Designing a minibinder for a DJ-1/PfpI domain-containing protein

The target is a DJ-1/PfpI domain-containing protein from Mycoplasma todarodis.

Target sequence: MNVGGDMKNIAILVADGFEDTELIGAIDFWTREEIDFDLISIHNKKEVKGSYFAKIDTIPIDGINFDNYEHLFIPGGKSGVHFQNFNRTTEIILDFYNKNKGVFAICAAPLLLHQANILKDKTFTCWPGLNLPKSTNSECEISGNVITGRDYLSTISFAKEVSKYIKK

Starting binder: MASFSLARDPETGRVSLETMRQKVDDGEIPYAEIDPDDTEEEIAEKLEDALDRLRERFGDDVSDKDTAYFIAYAKLRLQ

Structure prediction before any mutation:
Amino acid sequence: MNVGGDMKNIAILVADGFEDTELIGAIDFWTREEIDFDLISIHNKKEVKGSYFAKIDTIPIDGINFDNYEHLFIPGGKSGVHFQNFNRTTEIILDFYNKNKGVFAICAAPLLLHQANILKDKTFTCWPGLNLPKSTNSECEISGNVITGRDYLSTISFAKEVSKYIKK
Amino acid sequence: MASFSLARDPETGRVSLETMRQKVDDGEIPYAEIDPDDTEEEIAEKLEDALDRLRERFGDDVSDKDTAYFIAYAKLRLQ
């Protein structure tokens, strides 16, 4: 497929309480790698606030056509409750997964992939506090089109593996 | 008007964690010394204190983007 120009690499879903380090560290790395992305608020707002006071500009989700993105990323943090309450979280995850697009999640966010039932045949890692069965304790796991990271300390290792995946 | 940015690379104009690192190393920017063993409360206290020192040194020129990059660098510096 050669849909250049209009396609972006990563749709990044964000909500209030996102883990500041996981988001900023990843997008800083990807920017340097010339991987593009949009920050999309599931609150449908132009700004979201991290767990540690970072404020970032976002695109309201109502204006988004997810067909324009090759991959999906969800950072961790205390934002998990908002993703759980958002009625489109599972739908969006499955849309990317079933289209064989990349699905990337770090820290607490792999719980959302587990709840979408896409991890049962995958090797994955997550924040140890989730106590998900079969989770490894690796900094990062790559399993087909699904890439998971453990915690904020794993941000760079995770971002590197995502970059390698996208640039194949 | 050219806006001030703590982590702006003078050659590219891009705000980055690498530029933030260089300025901390040069003593231009204070930092929070966050330990992997710190609790959430300890991290928040250290970040708040470091942000206060940042604002004391640079005043109201610290943008929301600079703050976000400062926070991220302070925590990633442990690696």
């Amino acid at each position: 497929m050669n849909v250049g120009g209009d396609m972006k690499n990563i749709a990044i879903l964000v909500a209030d309480g996102f883990e500041d380090t996981e988001l900023i560290g990843a997008i800083d790395f990807w920017t340097r790698e010339e991987i593009d992305f949009d920050l999309i608020s599931i609150h449908n707002k132009k700004e979201v606030k991290g767990s540690y006071f970072a404020k970032i500009d976002t695109i309201p989700i109502d204006g988004i056509n997810f067909d324009n993105y090759e991959h999906l990323f969800i950072p961790g943090g205390k934002s998990g409750v908002h993703f759980q309450n958002f009625n489109r979280t599972t739908e969006i995850i499955l849309d990317f997964y079933n289209k064989n697009k990349g699905v990337f999640a770090i820290c607490a966010a792999p719980l959302l992939l587990h709840q979408a039932n896409i991890l049962k045949d995958k090797t994955f890692t997550c924040w140890p506090g989730l106590n998900l069965p079969k989770s490894t304790n690796s900094e990062c796991e790559i399993s087909g089109n699904v890439i998971t990271g453990r915690d904020y300390l794993s941000t760079i290792s995770f971002a590197k593996e995502v970059s390698k995946y996208i640039k194949k | 008007m050219a806006s001030f940015s703590l982590a702006r690379d003078p050659e590219t104009g891009r705000v980055s964690l690498e530029t933030m690192r260089q300025k901390v190393d040069d003593g231009e920017i204070p930092y929070a010394e966050i330990d992997p063993d710190d609790t959430e409360e300890e991290i928040a206290e250290k970040l708040e204190d470091a942000l206060d020192r940042l604002r004391e040194r640079f005043g109201d020129d610290v943008s929301d983007k600079d703050t976000a990059y400062f926070i991220a660098y302070a925590k990633l510096r442990l690696q």

All structures and binding effects here are computed, not measured, and may be mistaken.

1. Does A50G+D64N+T67V help or harm predicted binding? It helps, and this design becomes the running best. On binder helix 3, N64 still rests against target K55 but drops the negative charge that D64 holds near target E47. V67 gains a contact with target F53, while position 50 makes no steady contact either way. Less repulsion and more nonpolar packing are both plausible causes.

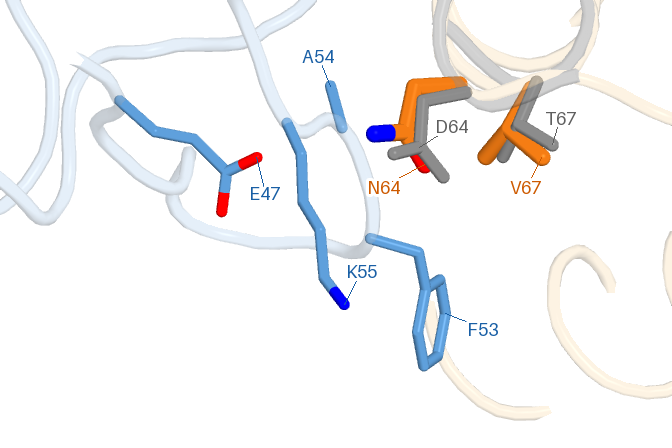
D64N+T67V near target E47, F53 and K55, with old side chains gray, new ones orange and target residues blue. Dashes in these pictures mark polar contacts in a single prediction; the text counts only contacts that most of the models share.

2. Would E18D+E48D+I71V count as an affinity-maturing change? No, predicted affinity stays about flat, and the running best stands. Binder position 18 remains outside the interface, and D48 meets target F53 as E48 does. The shorter V71 keeps target D20 and F53 but gives up A54, a contact that seems dispensable.

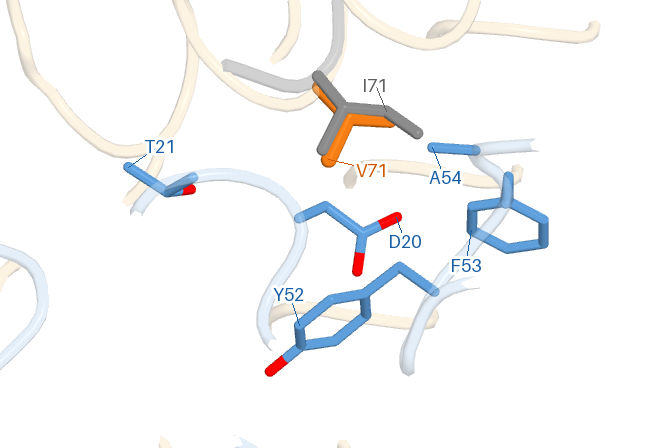
I71V beside target D20, F53 and A54.

3. Would A44S+I71V+Y73E make the binder bind any differently from the running best? Yes, it is predicted to bind more strongly, and all three substitutions carry forward. Binder S44 stays against target Y52, V71 again loses target A54, and position 73 has no lasting contact. Elsewhere, binder L17 gains target I24 and binder A68 gains target A54, while binder Y69 loses target D28. The binder may sit a little differently, but no single substitution can take the credit.

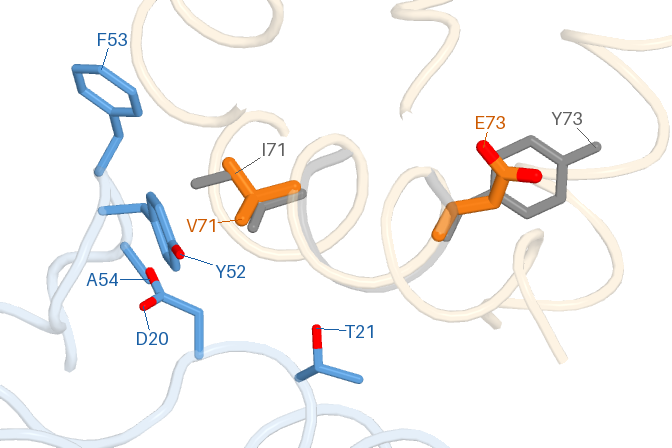
I71V+Y73E, with target D20, Y52, F53 and A54.

4. Is binding better after L17Y+Y69H+K75Y, or not? It is predicted to be far worse, with no reliable placement of the binder. In the running best, L17 and Y69 lie against target I24, L17 has a backbone hydrogen bond to target D28, and K75 forms a salt bridge with target E19. Tyrosine cannot supply that positive charge at 75 and may be too bulky at 17.

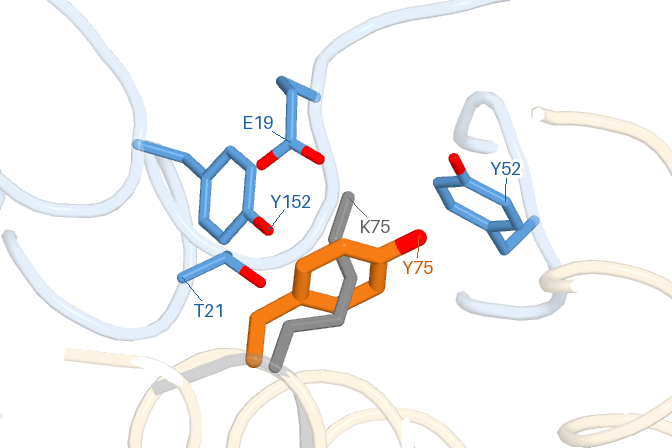
K75Y laid onto the earlier pose, near target E19, Y52 and Y152.

5. Does L17M+A68V help or harm binding? It harms predicted binding greatly, leaving the complex uncertain. Binder L17 and A68 both touch target I24 in the running best, and A68 also meets target A54. Valine may crowd a space that suits alanine, or flexible methionine may fit less snugly than leucine.

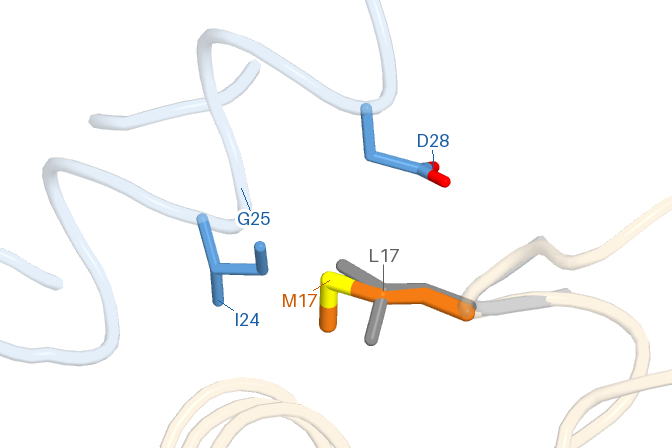
L17M beside target I24, G25 and D28.

6. Would S16Q+Q79D mature affinity? No, it sharply erodes predicted affinity, and no dependable binding arrangement emerges. Both positions are in binder loops, where S16 only grazes target D28 and R32, and Q79 brushes target L153. Such light contacts do not explain so large a loss.

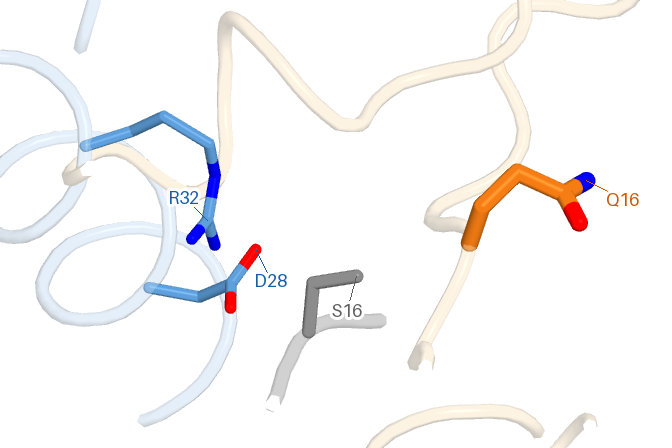
S16Q laid onto the earlier pose, near target D28 and R32.

7. Would L47K+V67I+L76A change how the binder holds the target? Yes, it is expected to bind far more weakly, and its position becomes unclear. Binder L47, on helix 2, normally lies against target Y52 and F53, with V67 also on F53 and L76 on target T21. A charge in this aromatic patch could be costly, as could added bulk at 67 or lost packing at 76.

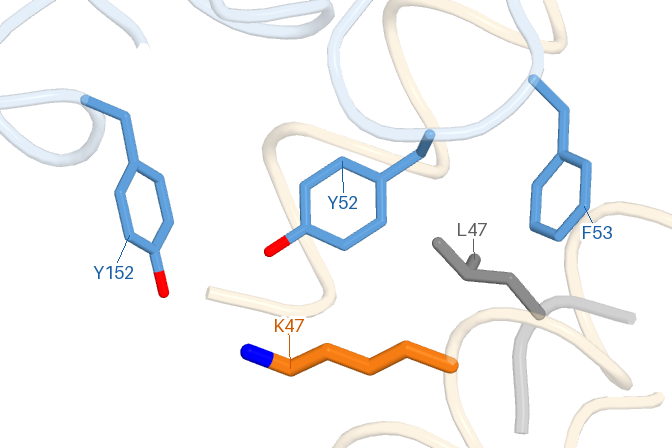
L47K laid onto the earlier pose, near target Y52 and F53.

8. Is binding better after S16D+L47Y+E48I? No, it is far worse in the prediction, which yields no trustworthy new contacts. Binder L47 and E48 both adjoin target F53 in the running best. Tyrosine may overfill the leucine's place, and aspartate at binder position 16 may be repelled by target D28.

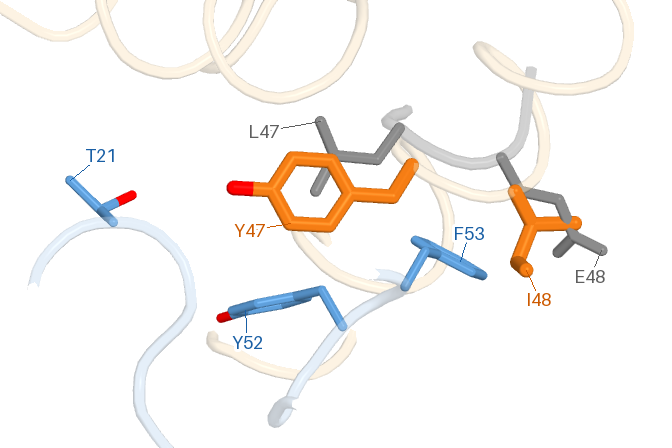
L47Y+E48I laid onto the earlier pose, near target Y52 and F53.

9. Does S44A+E48K help or harm predicted binding? Neither, really, so the running best is kept. Binder A44 still touches target Y52, and K48 still touches target F53. Binder Q79 also gains packing with target L153 and a hydrogen bond to its backbone, without evident benefit. Unless the effects cancel, neither the hydroxyl at 44 nor the sign of the charge at 48 matters much.

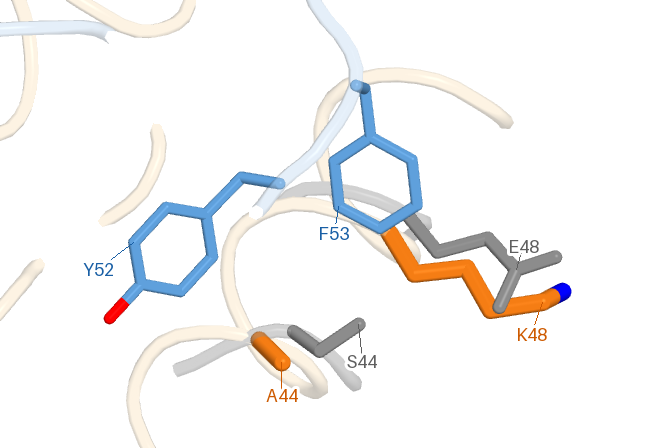
S44A+E48K beside target Y52 and F53.

10. Would S16Y+L17M+Y69P be an affinity-maturing change? No, computed affinity falls steeply, and the binder has no convincing placement. These substitutions alter L17 and Y69, both partners of target I24, and enlarge the loop residue near target D28. Proline probably disturbs helix 3, though L17M also appears in design 5 and remains a suspect.

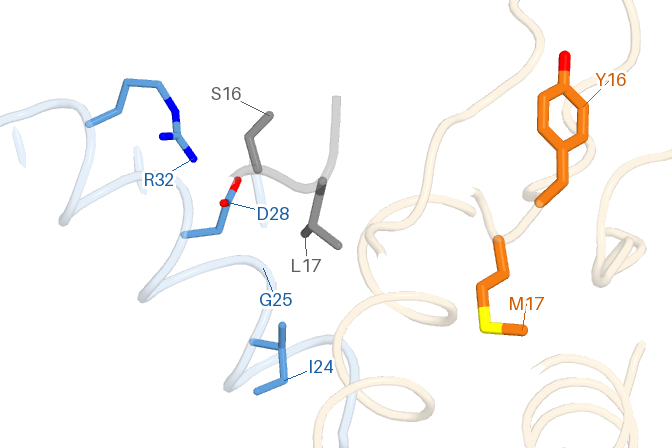
S16Y+L17M laid onto the earlier pose, near target I24, D28 and R32.

11. Would D35S+F70Y leave the binder binding any differently? Yes, more strongly by prediction, and this becomes the running best. Neither loop position 35 nor helix 3 position 70 steadily touches the target, before or after. The contacts do not account for the gain, which might come through the binder's own fold.

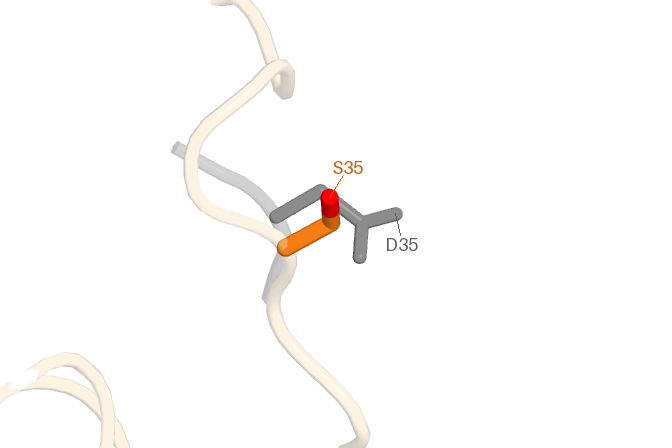
D35S, with no target residue near enough to draw.

12. Is binding better after L17R+E40D+K75P, or not? It is modelled as far worse, with the bound arrangement in doubt. The running best has salt bridges from E40 to target K78 and from K75 to target E19. Aspartate shortens the reach of the first, while proline removes the charge for the second and may break the helix. Arginine at 17 would also bring a charge beside nonpolar target I24.

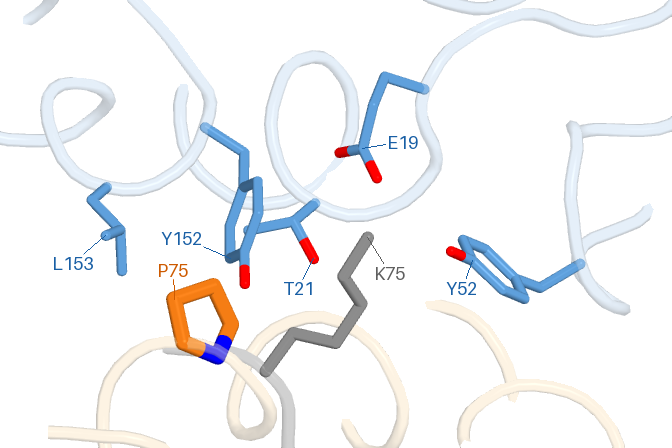
K75P laid onto the earlier pose, near target E19, T21 and Y152.

13. Does S44G+L47A+Y69R help or harm? It does great harm to predicted binding, and the new interface cannot be read with confidence. Shrinking binder S44 and L47 probably strips packing from target Y52 and F53, and glycine may loosen helix 2. Arginine at 69 may also suit target I24 less well than a tyrosine ring.

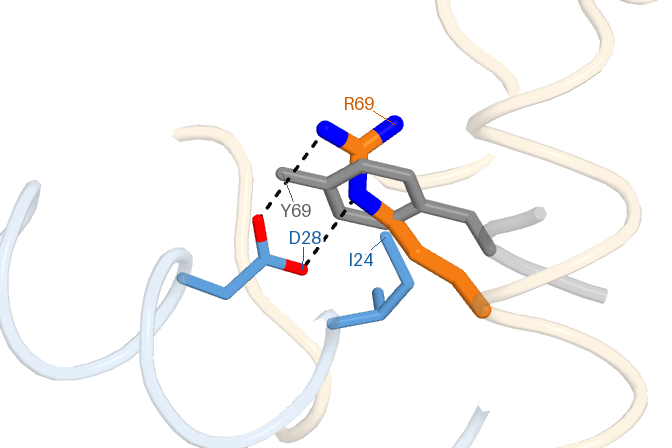
Y69R beside target I24 and D28.

14. Would S16Y+Q79K mature affinity? No, expected affinity drops heavily, with no clear docking position. As in design 6, the faint contacts of binder S16 with target D28 and R32, and of binder Q79 with target L153, offer little explanation. At least one of these loop positions appears sensitive.

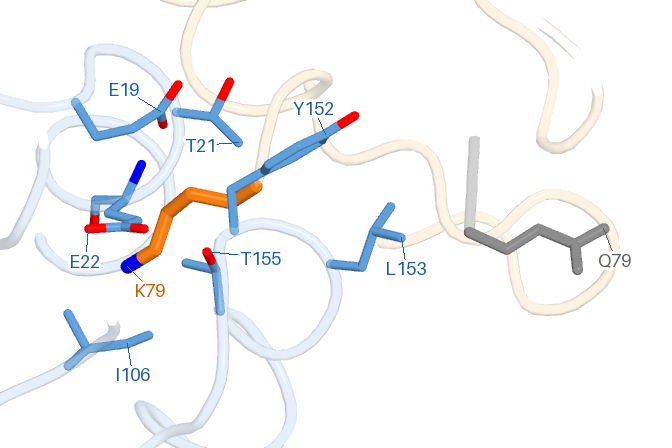
Q79K laid onto the earlier pose, near target Y152, L153 and T155.

15. Would E48M+K75Y+L76K bind any differently from the running best? Yes, far more weakly by prediction, and without a credible bound structure. Replacing binder K75 removes the charge paired with target E19, while L76K makes a nonpolar partner of target T21 charged. These seem likelier causes than E48M, since position 48, beside target F53, accepts other residues in designs 2 and 9.

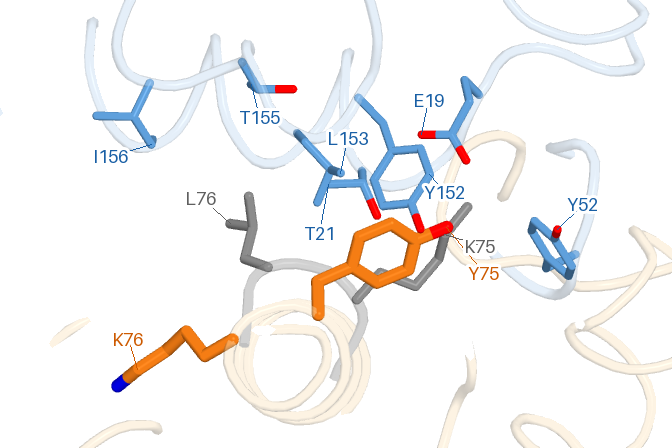
K75Y+L76K laid onto the earlier pose, near target E19, T21 and Y152.

The best overall is design 11, predicted to bind far better than the start. It carries D35S+A44S+A50G+D64N+T67V+F70Y+I71V+Y73E.

Final binder: MASFSLARDPETGRVSLETMRQKVDDGEIPYAEISPDDTEEEISEKLEDGLDRLRERFGDDVSNKDVAYYVAEAKLRLQ

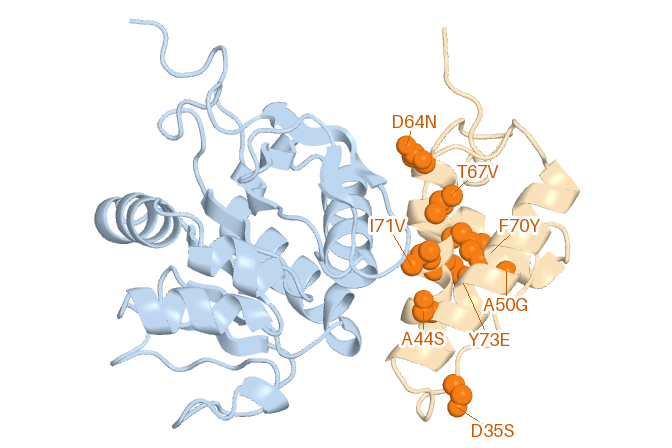
The final complex, with the target pale blue, the binder pale orange and side chains that differ from the start as orange spheres.

The predictions favor a closely fitted, largely nonpolar face. Binder L47, V67 and V71, supported by I43 and L51, cover the target's Y52 and F53 patch. Binder L17, Y69 and the small A68 and A72 surround target I24, and binder L76 meets target T21. Around this face, the favored designs keep an acid at 40 for target K78, a lysine at 75 for target E19, and a neutral residue at 64 near target E47.

Binder positions 44, 48 and 71 tolerate some variation. The predictions argue against charges at 47, 69 or 76, large size changes at 47, extra bulk at 68, proline in helix 3, and replacing L17, K75, or S16 together with Q79. Every design combines substitutions, so each of these preferences is an inference.